The starting design is a nanobody of 126 residues directed at small ribosomal subunit protein bS16 from Acidobacteriota. All structures and binding outcomes here are computer predictions, with no assay behind them.

Target: MLAIRLARQGTSKKPFYRVLLLEKSSARNGRSLEILGTYNPVPNPALIDLNVERIEYWRSHGAQVSDTVANLLRRVKERATAAPAA

Starting nanobody, numbered sequentially rather than by an antibody scheme: QVQLVESGGGLVQAGGSLRLSCAVSGRTLDIPIYGWFRQAPGKEREFVAGIFVHSGRTYVADSAKGRFTISRDNAKNSVYLQMDSLKPEDTALYYCAASLDMVPLEDLSTSNIDYWGQGTQVTVSS

Predicted complex (target, then binder):
Amino acid sequence: MLAIRLARQGTSKKPFYRVLLLEKSSARNGRSLEILGTYNPVPNPALIDLNVERIEYWRSHGAQVSDTVANLLRRVKERATAAPAA
Amino acid sequence: QVQLVESGGGLVQAGGSLRLSCAVSGRTLDIPIYGWFRQAPGKEREFVAGIFVHSGRTYVADSAKGRFTISRDNAKNSVYLQMDSLKPEDTALYYCAASLDMVPLEDLSTSNIDYWGQGTQVTVSS
């Protein structure tokens, strides 16, 4: 079973989060299959860097998206529709 | 752990174009941001352009806005800087850079960079 959720990252500087595709059946703490984005909540506004197309692909193919990631997707899509393309 | 190797520098006439490439190898999965910096003779190393790895959003410094484009090819693990409408003041040693920090691209500075390439020389003759 595939899931998309946040995992804490940041080892040498400030911590931030990765958005990961995981296989929940893995015996090794849900080994990451693909990195789909990053999220840093510390800045204002928060930094959200998502591969939205790839996330939506996996969701449409049955991956379970955590509530937290769904919120990030919503925020990114709202920012995209509110701002003109550069 | 991460190596950055630039190529594509050289001599070009003003108004010309050049494409720099940066081959990225090693443990790249933890890198949220790549960028290009440059250092002209007698000056400090300065930010040119940056890119977020997952969305592909970019930011280009004011001095190069509209003339330079940063891009990334995920399949080739490569970062590019397309430089158009080159001017003599663009003459510099150009460095590929990677940051383990996730910061706004417009705030990137040398203090945010964890890995540097060796640099590739770009010389723009008038």

The nanobody sits against the target's strands and neighbouring loops. From CDR3, M102 rests on target F16, T38, N40, L47 and D49, while D101 and D114 form salt bridges with target K13. From CDR2, H54 lies along the target's I35 to G37 stretch, and S55 hydrogen-bonds to target D49. In CDR1, D30 pairs with target R18.

Each variant is built on the running best and compared with it. Changes are always in the nanobody.

## Variant 1: D101P+N112D

In CDR3, D101 makes a salt bridge with target K13, which N112 only grazes. Changing both is expected to reduce affinity sharply. No reliable pose emerges. Proline may distort the loop beside M102, but either change could be responsible.

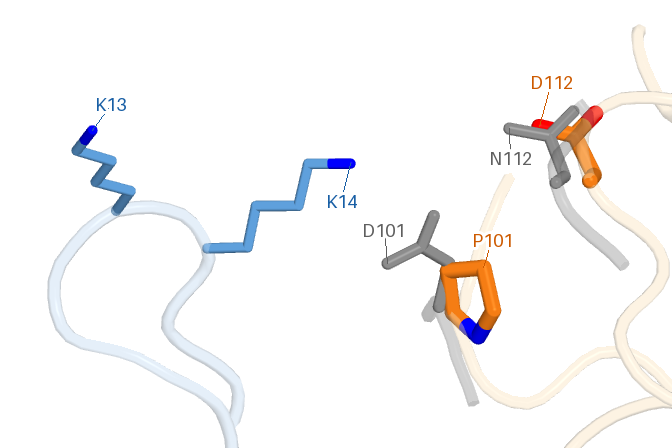
D101P+N112D near target K13 and K14, with old side chains in gray, new ones in orange and target residues in blue. Only one of the repeated predictions is pictured each time, with dashes for its possible hydrogen bonds; the description keeps to bonds found in a majority of the models.

## Variant 2: H54N

H54 in CDR2 lies against target I35, L36, G37, D49 and L50, with a backbone hydrogen bond to D49. With asparagine here, the design ranks far worse and cannot be placed with confidence. Asparagine can still hydrogen-bond, so the likely loss is the ring's broad, flat contact with the strands.

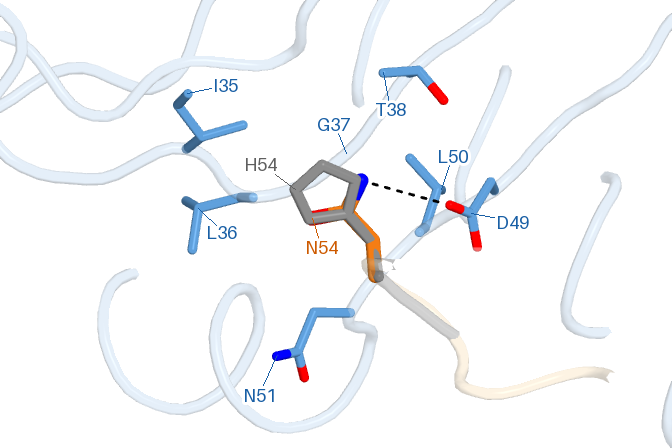
H54N among target I35 to T38 and D49 to N51.

## Variant 3: G56Y

G56 in CDR2 has only a glancing contact with target D49. Tyrosine is expected to reduce affinity. It adds no firm contact, and over in CDR3, D101 and S111 lose their hold on target K13. Glycine may allow a turn that tyrosine strains, shifting the pose.

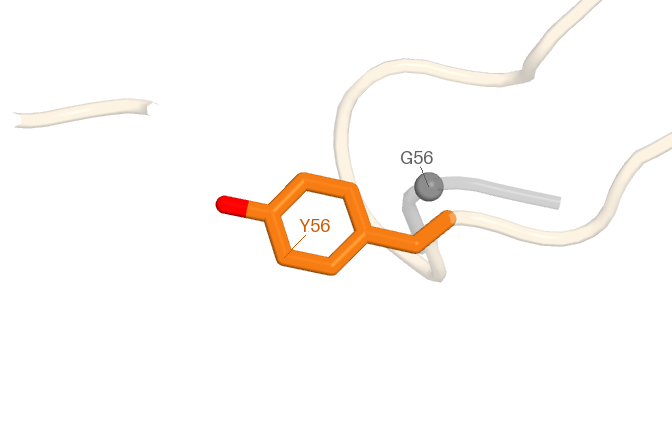
G56Y, with no target residue near enough to draw.

## Variant 4: D101G+M102L

These CDR3 changes replace the acid paired with target K13 and the methionine resting on target F16, T38, N40, L47 and D49. The variant ranks far worse, and its placement is uncertain. Glycine may loosen the loop, or branched leucine may fit poorly.

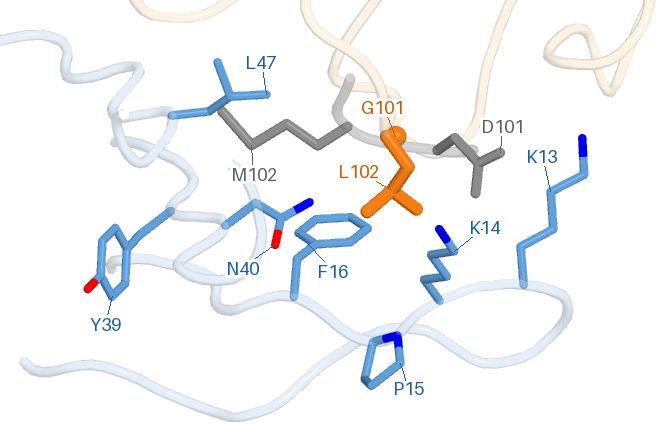
D101G+M102L laid onto the earlier pose, near target K13, F16, N40 and L47.

## Variant 5: D30H+M102H

D30 in CDR1 forms a salt bridge with target R18, and M102 covers the patch around target T38. With histidine at both positions, predicted affinity is about unchanged. H30 touches R18 without the salt bridge. H102 gains target Y39 and a hydrogen bond to T38 but leaves D49, while D101 and S111 release K13. Gains and losses may cancel, and the starting design stays the running best.

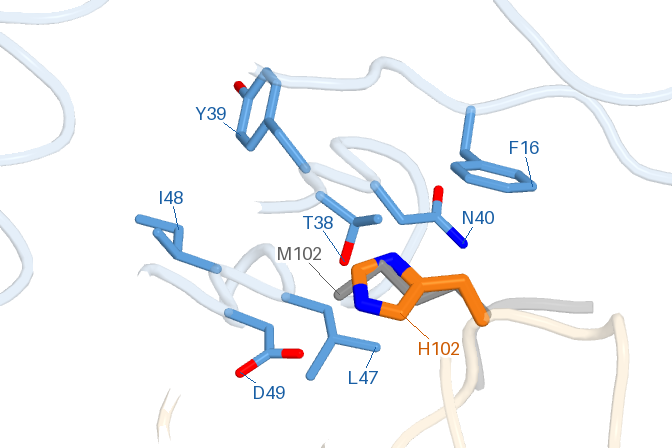
M102H beside target F16, T38, Y39 and L47.

## Variant 6: M102I

Besides its side-chain contacts, M102 makes a backbone hydrogen bond to target N40. Isoleucine is expected to reduce affinity greatly, and no dependable pose results. As this is the only change, hydrophobicity alone is evidently insufficient here. Branching next to the backbone probably suits the site poorly.

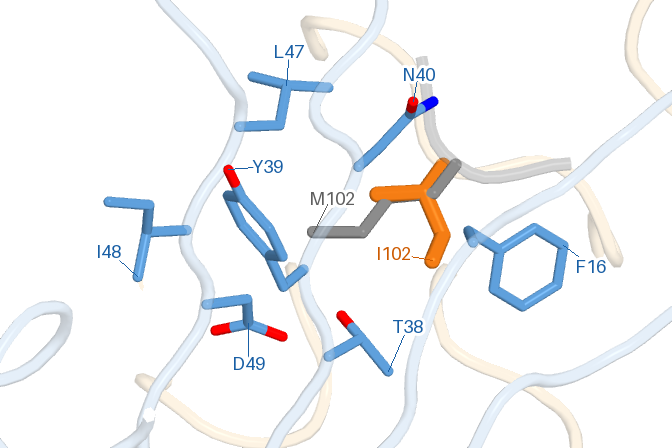
M102I beside target F16, T38, N40 and L47.

## Variant 7: H54S+M102A

H54 and M102 make the broadest target contacts in CDR2 and CDR3, meeting at target D49. Shrinking both gives a variant that ranks far worse, with no trustworthy placement. Small side chains probably leave both patches uncovered, though their shares of the loss are unknown.

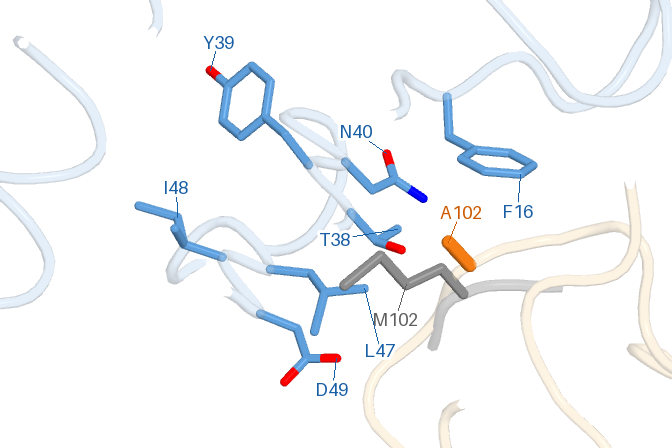
M102A facing target F16, T38, L47 and D49.

## Variant 8: P32R+F52Y

P32 in CDR1 brushes target F16, T38 and D49, and F52 in CDR2 leans on D49. Together these changes are expected to reduce affinity steeply. The pose is too uncertain to read. A long arginine or an added hydroxyl may crowd the middle of the interface.

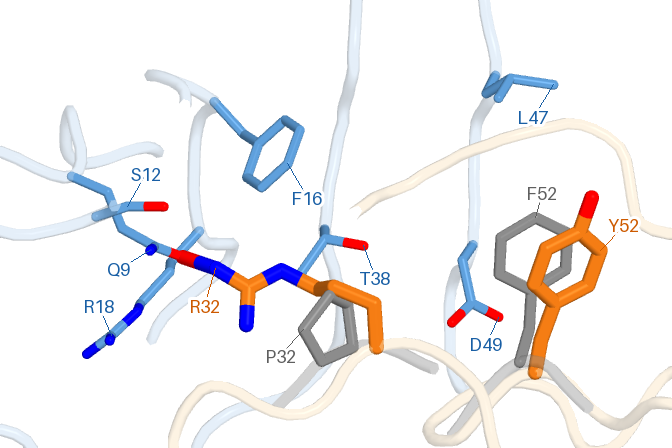
P32R+F52Y near target F16, R18, T38, L47 and D49.

## Variant 9: L29D+M102F

L29 in CDR1 skims target R18 and I35, while M102 occupies the patch between target F16 and L47. This variant ranks better and becomes the running best.

F102 keeps methionine's contacts and adds target Y39, whereas D29 only grazes I35. Nearby, F52 gains target L47 and H54 gains target N51. The flat ring probably covers the strands more fully, though its effect is not separated from L29D. D101 and S111 lose target K13, so those contacts appear dispensable here.

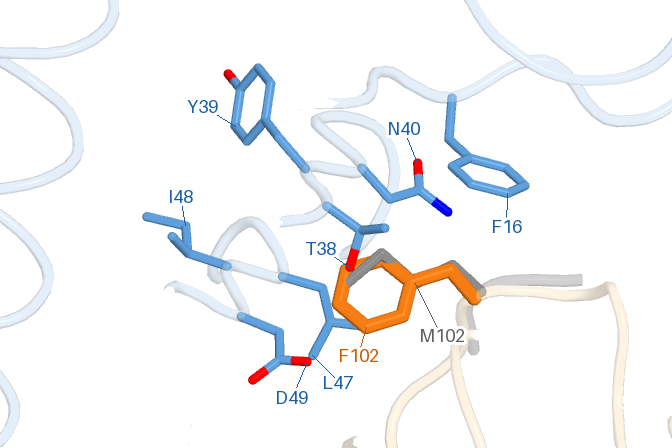
M102F against target F16, T38 to N40 and L47 to D49.

## Variant 10: D101W+F102L

In the running best, D101 just brushes target K14, and F102 spans the patch from target F16 to D49. The variant ranks far worse. W101 reaches target G10, but L102 lacks the contacts with F16 and D49, and F52 comes off target L47. Thinner coverage is a plausible cause, although the bulky tryptophan may contribute.

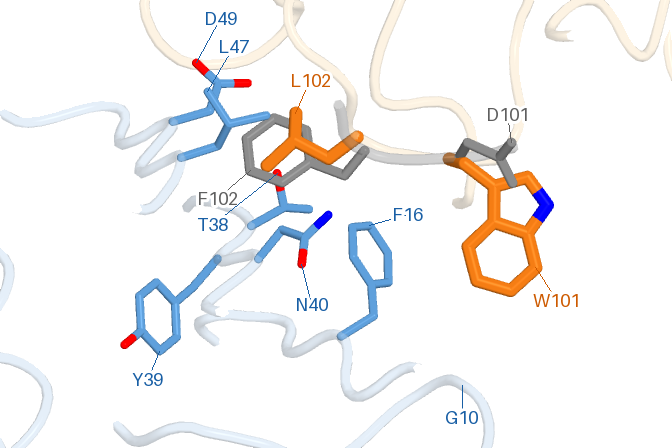
D101W+F102L near target G10, F16, T38 and L47.

## Variant 11: D101E+P104Y

In CDR3, D101 is at the fringe of target K14, and P104 rests on target P43. These changes are expected to enhance affinity, and both are carried forward.

E101 restores a salt bridge with target K13, probably through its longer reach. Y104 touches target P43 and L47 and hydrogen-bonds to the backbone of P45. Tyrosine suits such a loop, offering a ring for nonpolar surfaces and a hydroxyl for exposed backbone. Either change could supply the gain.

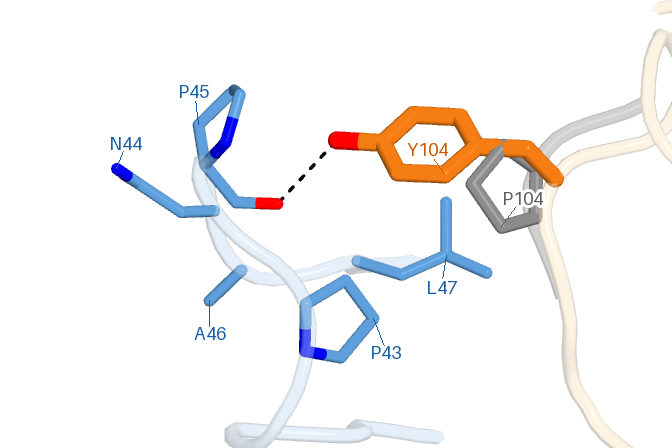
P104Y beside target P43 to L47.

## Variant 12: I31P

I31 in CDR1 has no lasting contact with the target. With proline, the design ranks better and takes over as the running best.

P31 makes no steady contact either, but its neighbours rearrange. D29 and D30 both form backbone hydrogen bonds with target R18, D30 gives up its salt bridge, and contact with target I35 passes from D29 to D30. Proline restricts the backbone and probably holds CDR1 in a useful shape.

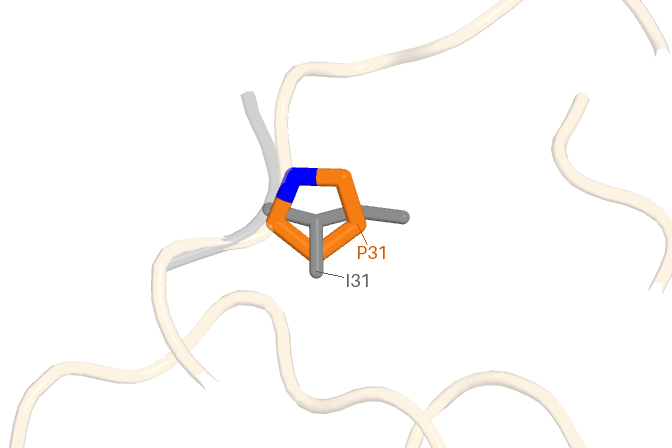
I31P, with no target residue within drawing range.

## Variant 13: Y104P+N112D

Y104 touches target P43 and L47 and bonds to the P45 backbone, while N112 has no stable contact. A large reduction in affinity is expected from this pair. P104 keeps P43 and L47 but loses the hydrogen bond, and D29 loses its bond to target R18. D112 gains a salt bridge with target K14, which evidently does not compensate. The result suggests that the tyrosine matters, without isolating it.

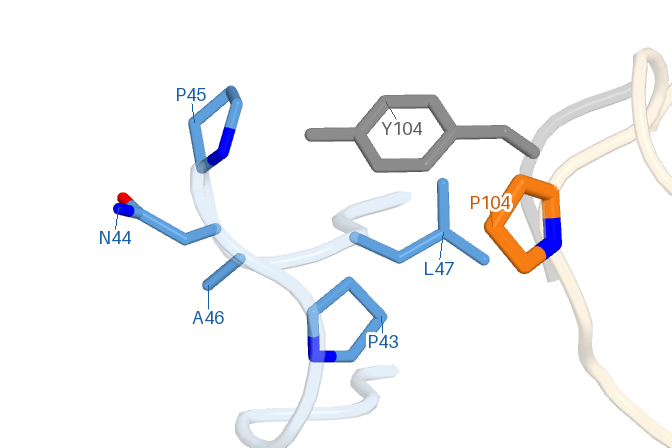
Y104P beside target P43 to L47.

## Variant 14: F102N+N112P

F102 now covers target F16, T38 to N40 and L47 to D49, and N112 remains off the interface. The variant ranks far worse. N102 hydrogen-bonds to T38 but loses Y39, I48 and D49, and D30 loses its bond to target R18. A polar bond seems a poor substitute for the ring's coverage, though P112, which makes no steady contact, could also disturb CDR3.

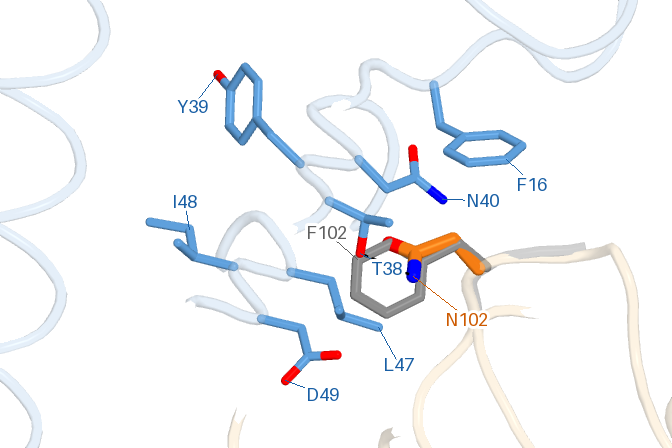
F102N facing target F16, T38 to N40 and L47 to D49.

## Variant 15: F52N+F102Y

F52 and F102 both lean on target L47 and D49. Replacing them is expected to reduce affinity markedly, and no credible pose is found. Asparagine removes a nonpolar surface, and the tyrosine hydroxyl may lack room, so this does not show whether Y102 alone would fit.

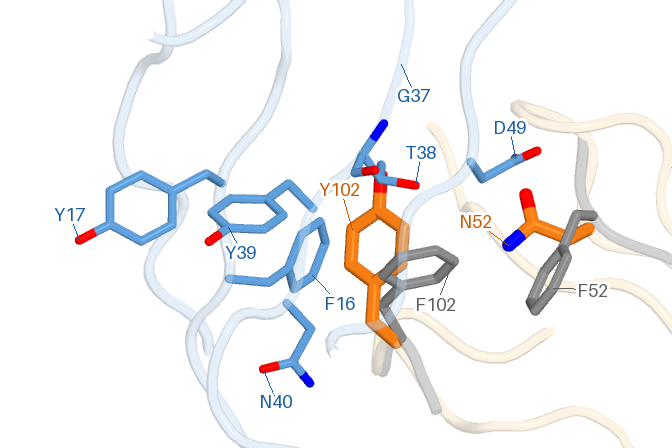
F52N+F102Y laid onto the earlier pose, near target F16, T38, N40 and D49.

## Variant 16: H54Y

H54 touches target I35 to G37 and D49 to N51. Tyrosine ranks about the same, so histidine is retained. Y54 preserves those contacts and the backbone bond to D49, and adds target T38. Given the asparagine result, the position seems to need a ring, with no clear reward for a larger one.

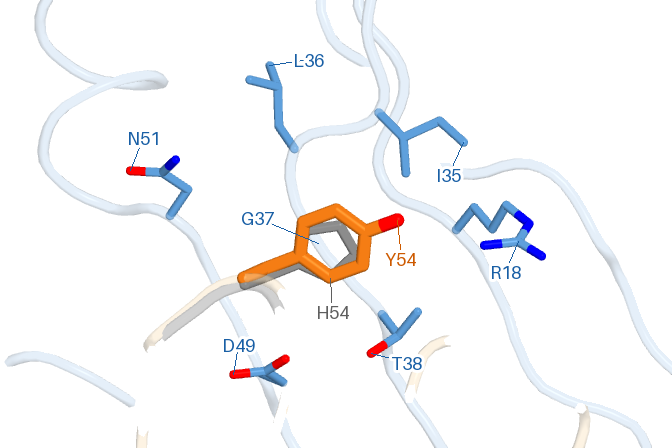
H54Y near target R18, I35 to T38, D49 and N51.

## Variant 17: V53I+L100I

V53 in CDR2 only grazes target D49, as L100 in CDR3 does target F16. The variant ranks far worse. Both isoleucines keep the same marginal contacts, so the interface does not explain the drop. The changes might alter how the loops pack within the nanobody.

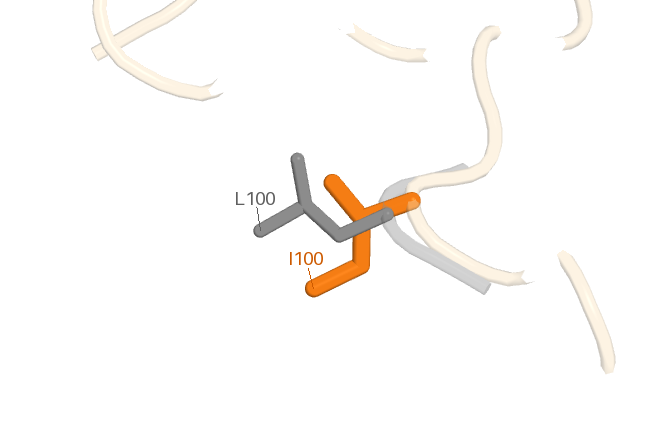
L100I, with no target residue close enough to show.

## Variant 18: E101S+Y104P

E101 pairs with target K13, and Y104 holds the target loop at P43 and P45. These changes are expected to reduce affinity heavily, and the pose becomes unreliable. Serine cannot form the salt bridge and proline has no hydroxyl, so CDR3 probably loses support on both sides of F102.

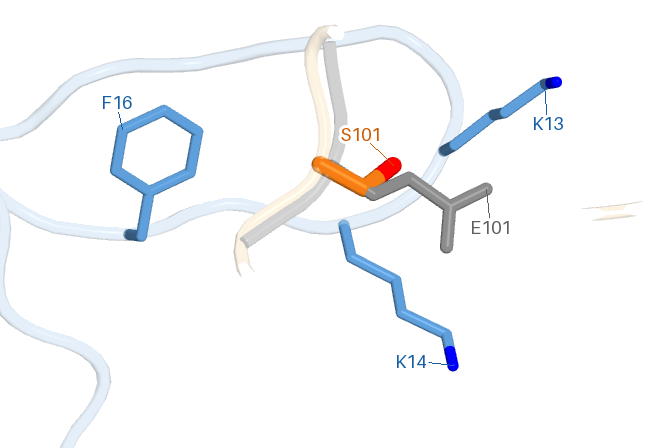
E101S+Y104P laid onto the earlier pose, showing position 101 near target K13, K14 and F16.

## The resulting design

The best design overall is variant 12, carrying L29D+I31P+D101E+M102F+P104Y. It ranks far better than the start, and its interface is predicted with confidence.

Final sequence: QVQLVESGGGLVQAGGSLRLSCAVSGRTDDPPIYGWFRQAPGKEREFVAGIFVHSGRTYVADSAKGRFTISRDNAKNSVYLQMDSLKPEDTALYYCAASLEFVYLEDLSTSNIDYWGQGTQVTVSS

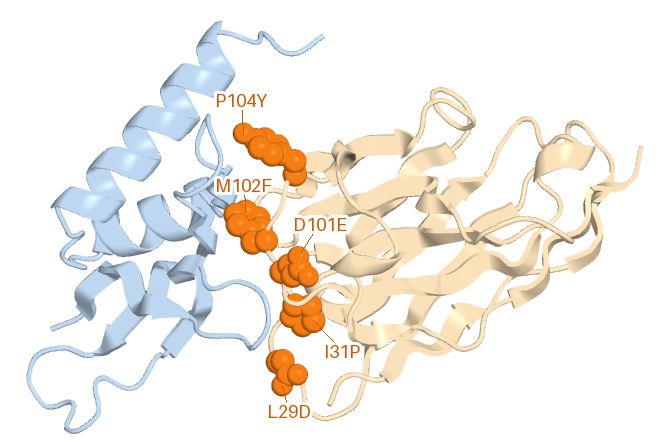
The final complex, with the target in pale blue, the nanobody in pale orange and changed side chains as orange spheres.

The predictions favor flat rings against this target's strands. Nanobody position 102 covers target F16, T38 to N40 and L47 to D49, with phenylalanine in the best designs and histidine apparently tolerated. Position 54 takes histidine or tyrosine along target I35 to G37. Between them, F52 rests on target L47 and D49, while S55 and the backbone of H54 hydrogen-bond to D49.

Around this core, the predictions favor tyrosine at 104 for the target's P43 to P45 loop, together with glutamate at 101 for target K13. Proline at 31 appears to position the CDR1 backbone against target R18. Salt bridges alone are a poor guide, since designs improve while losing one and decline while gaining one.

The predictions argue against small or branched side chains at 102, small polar ones at 54, and tyrosine in place of G56. They also call for caution at 32, 52, 53 and 100, where the changes tried, always in pairs, rank far worse.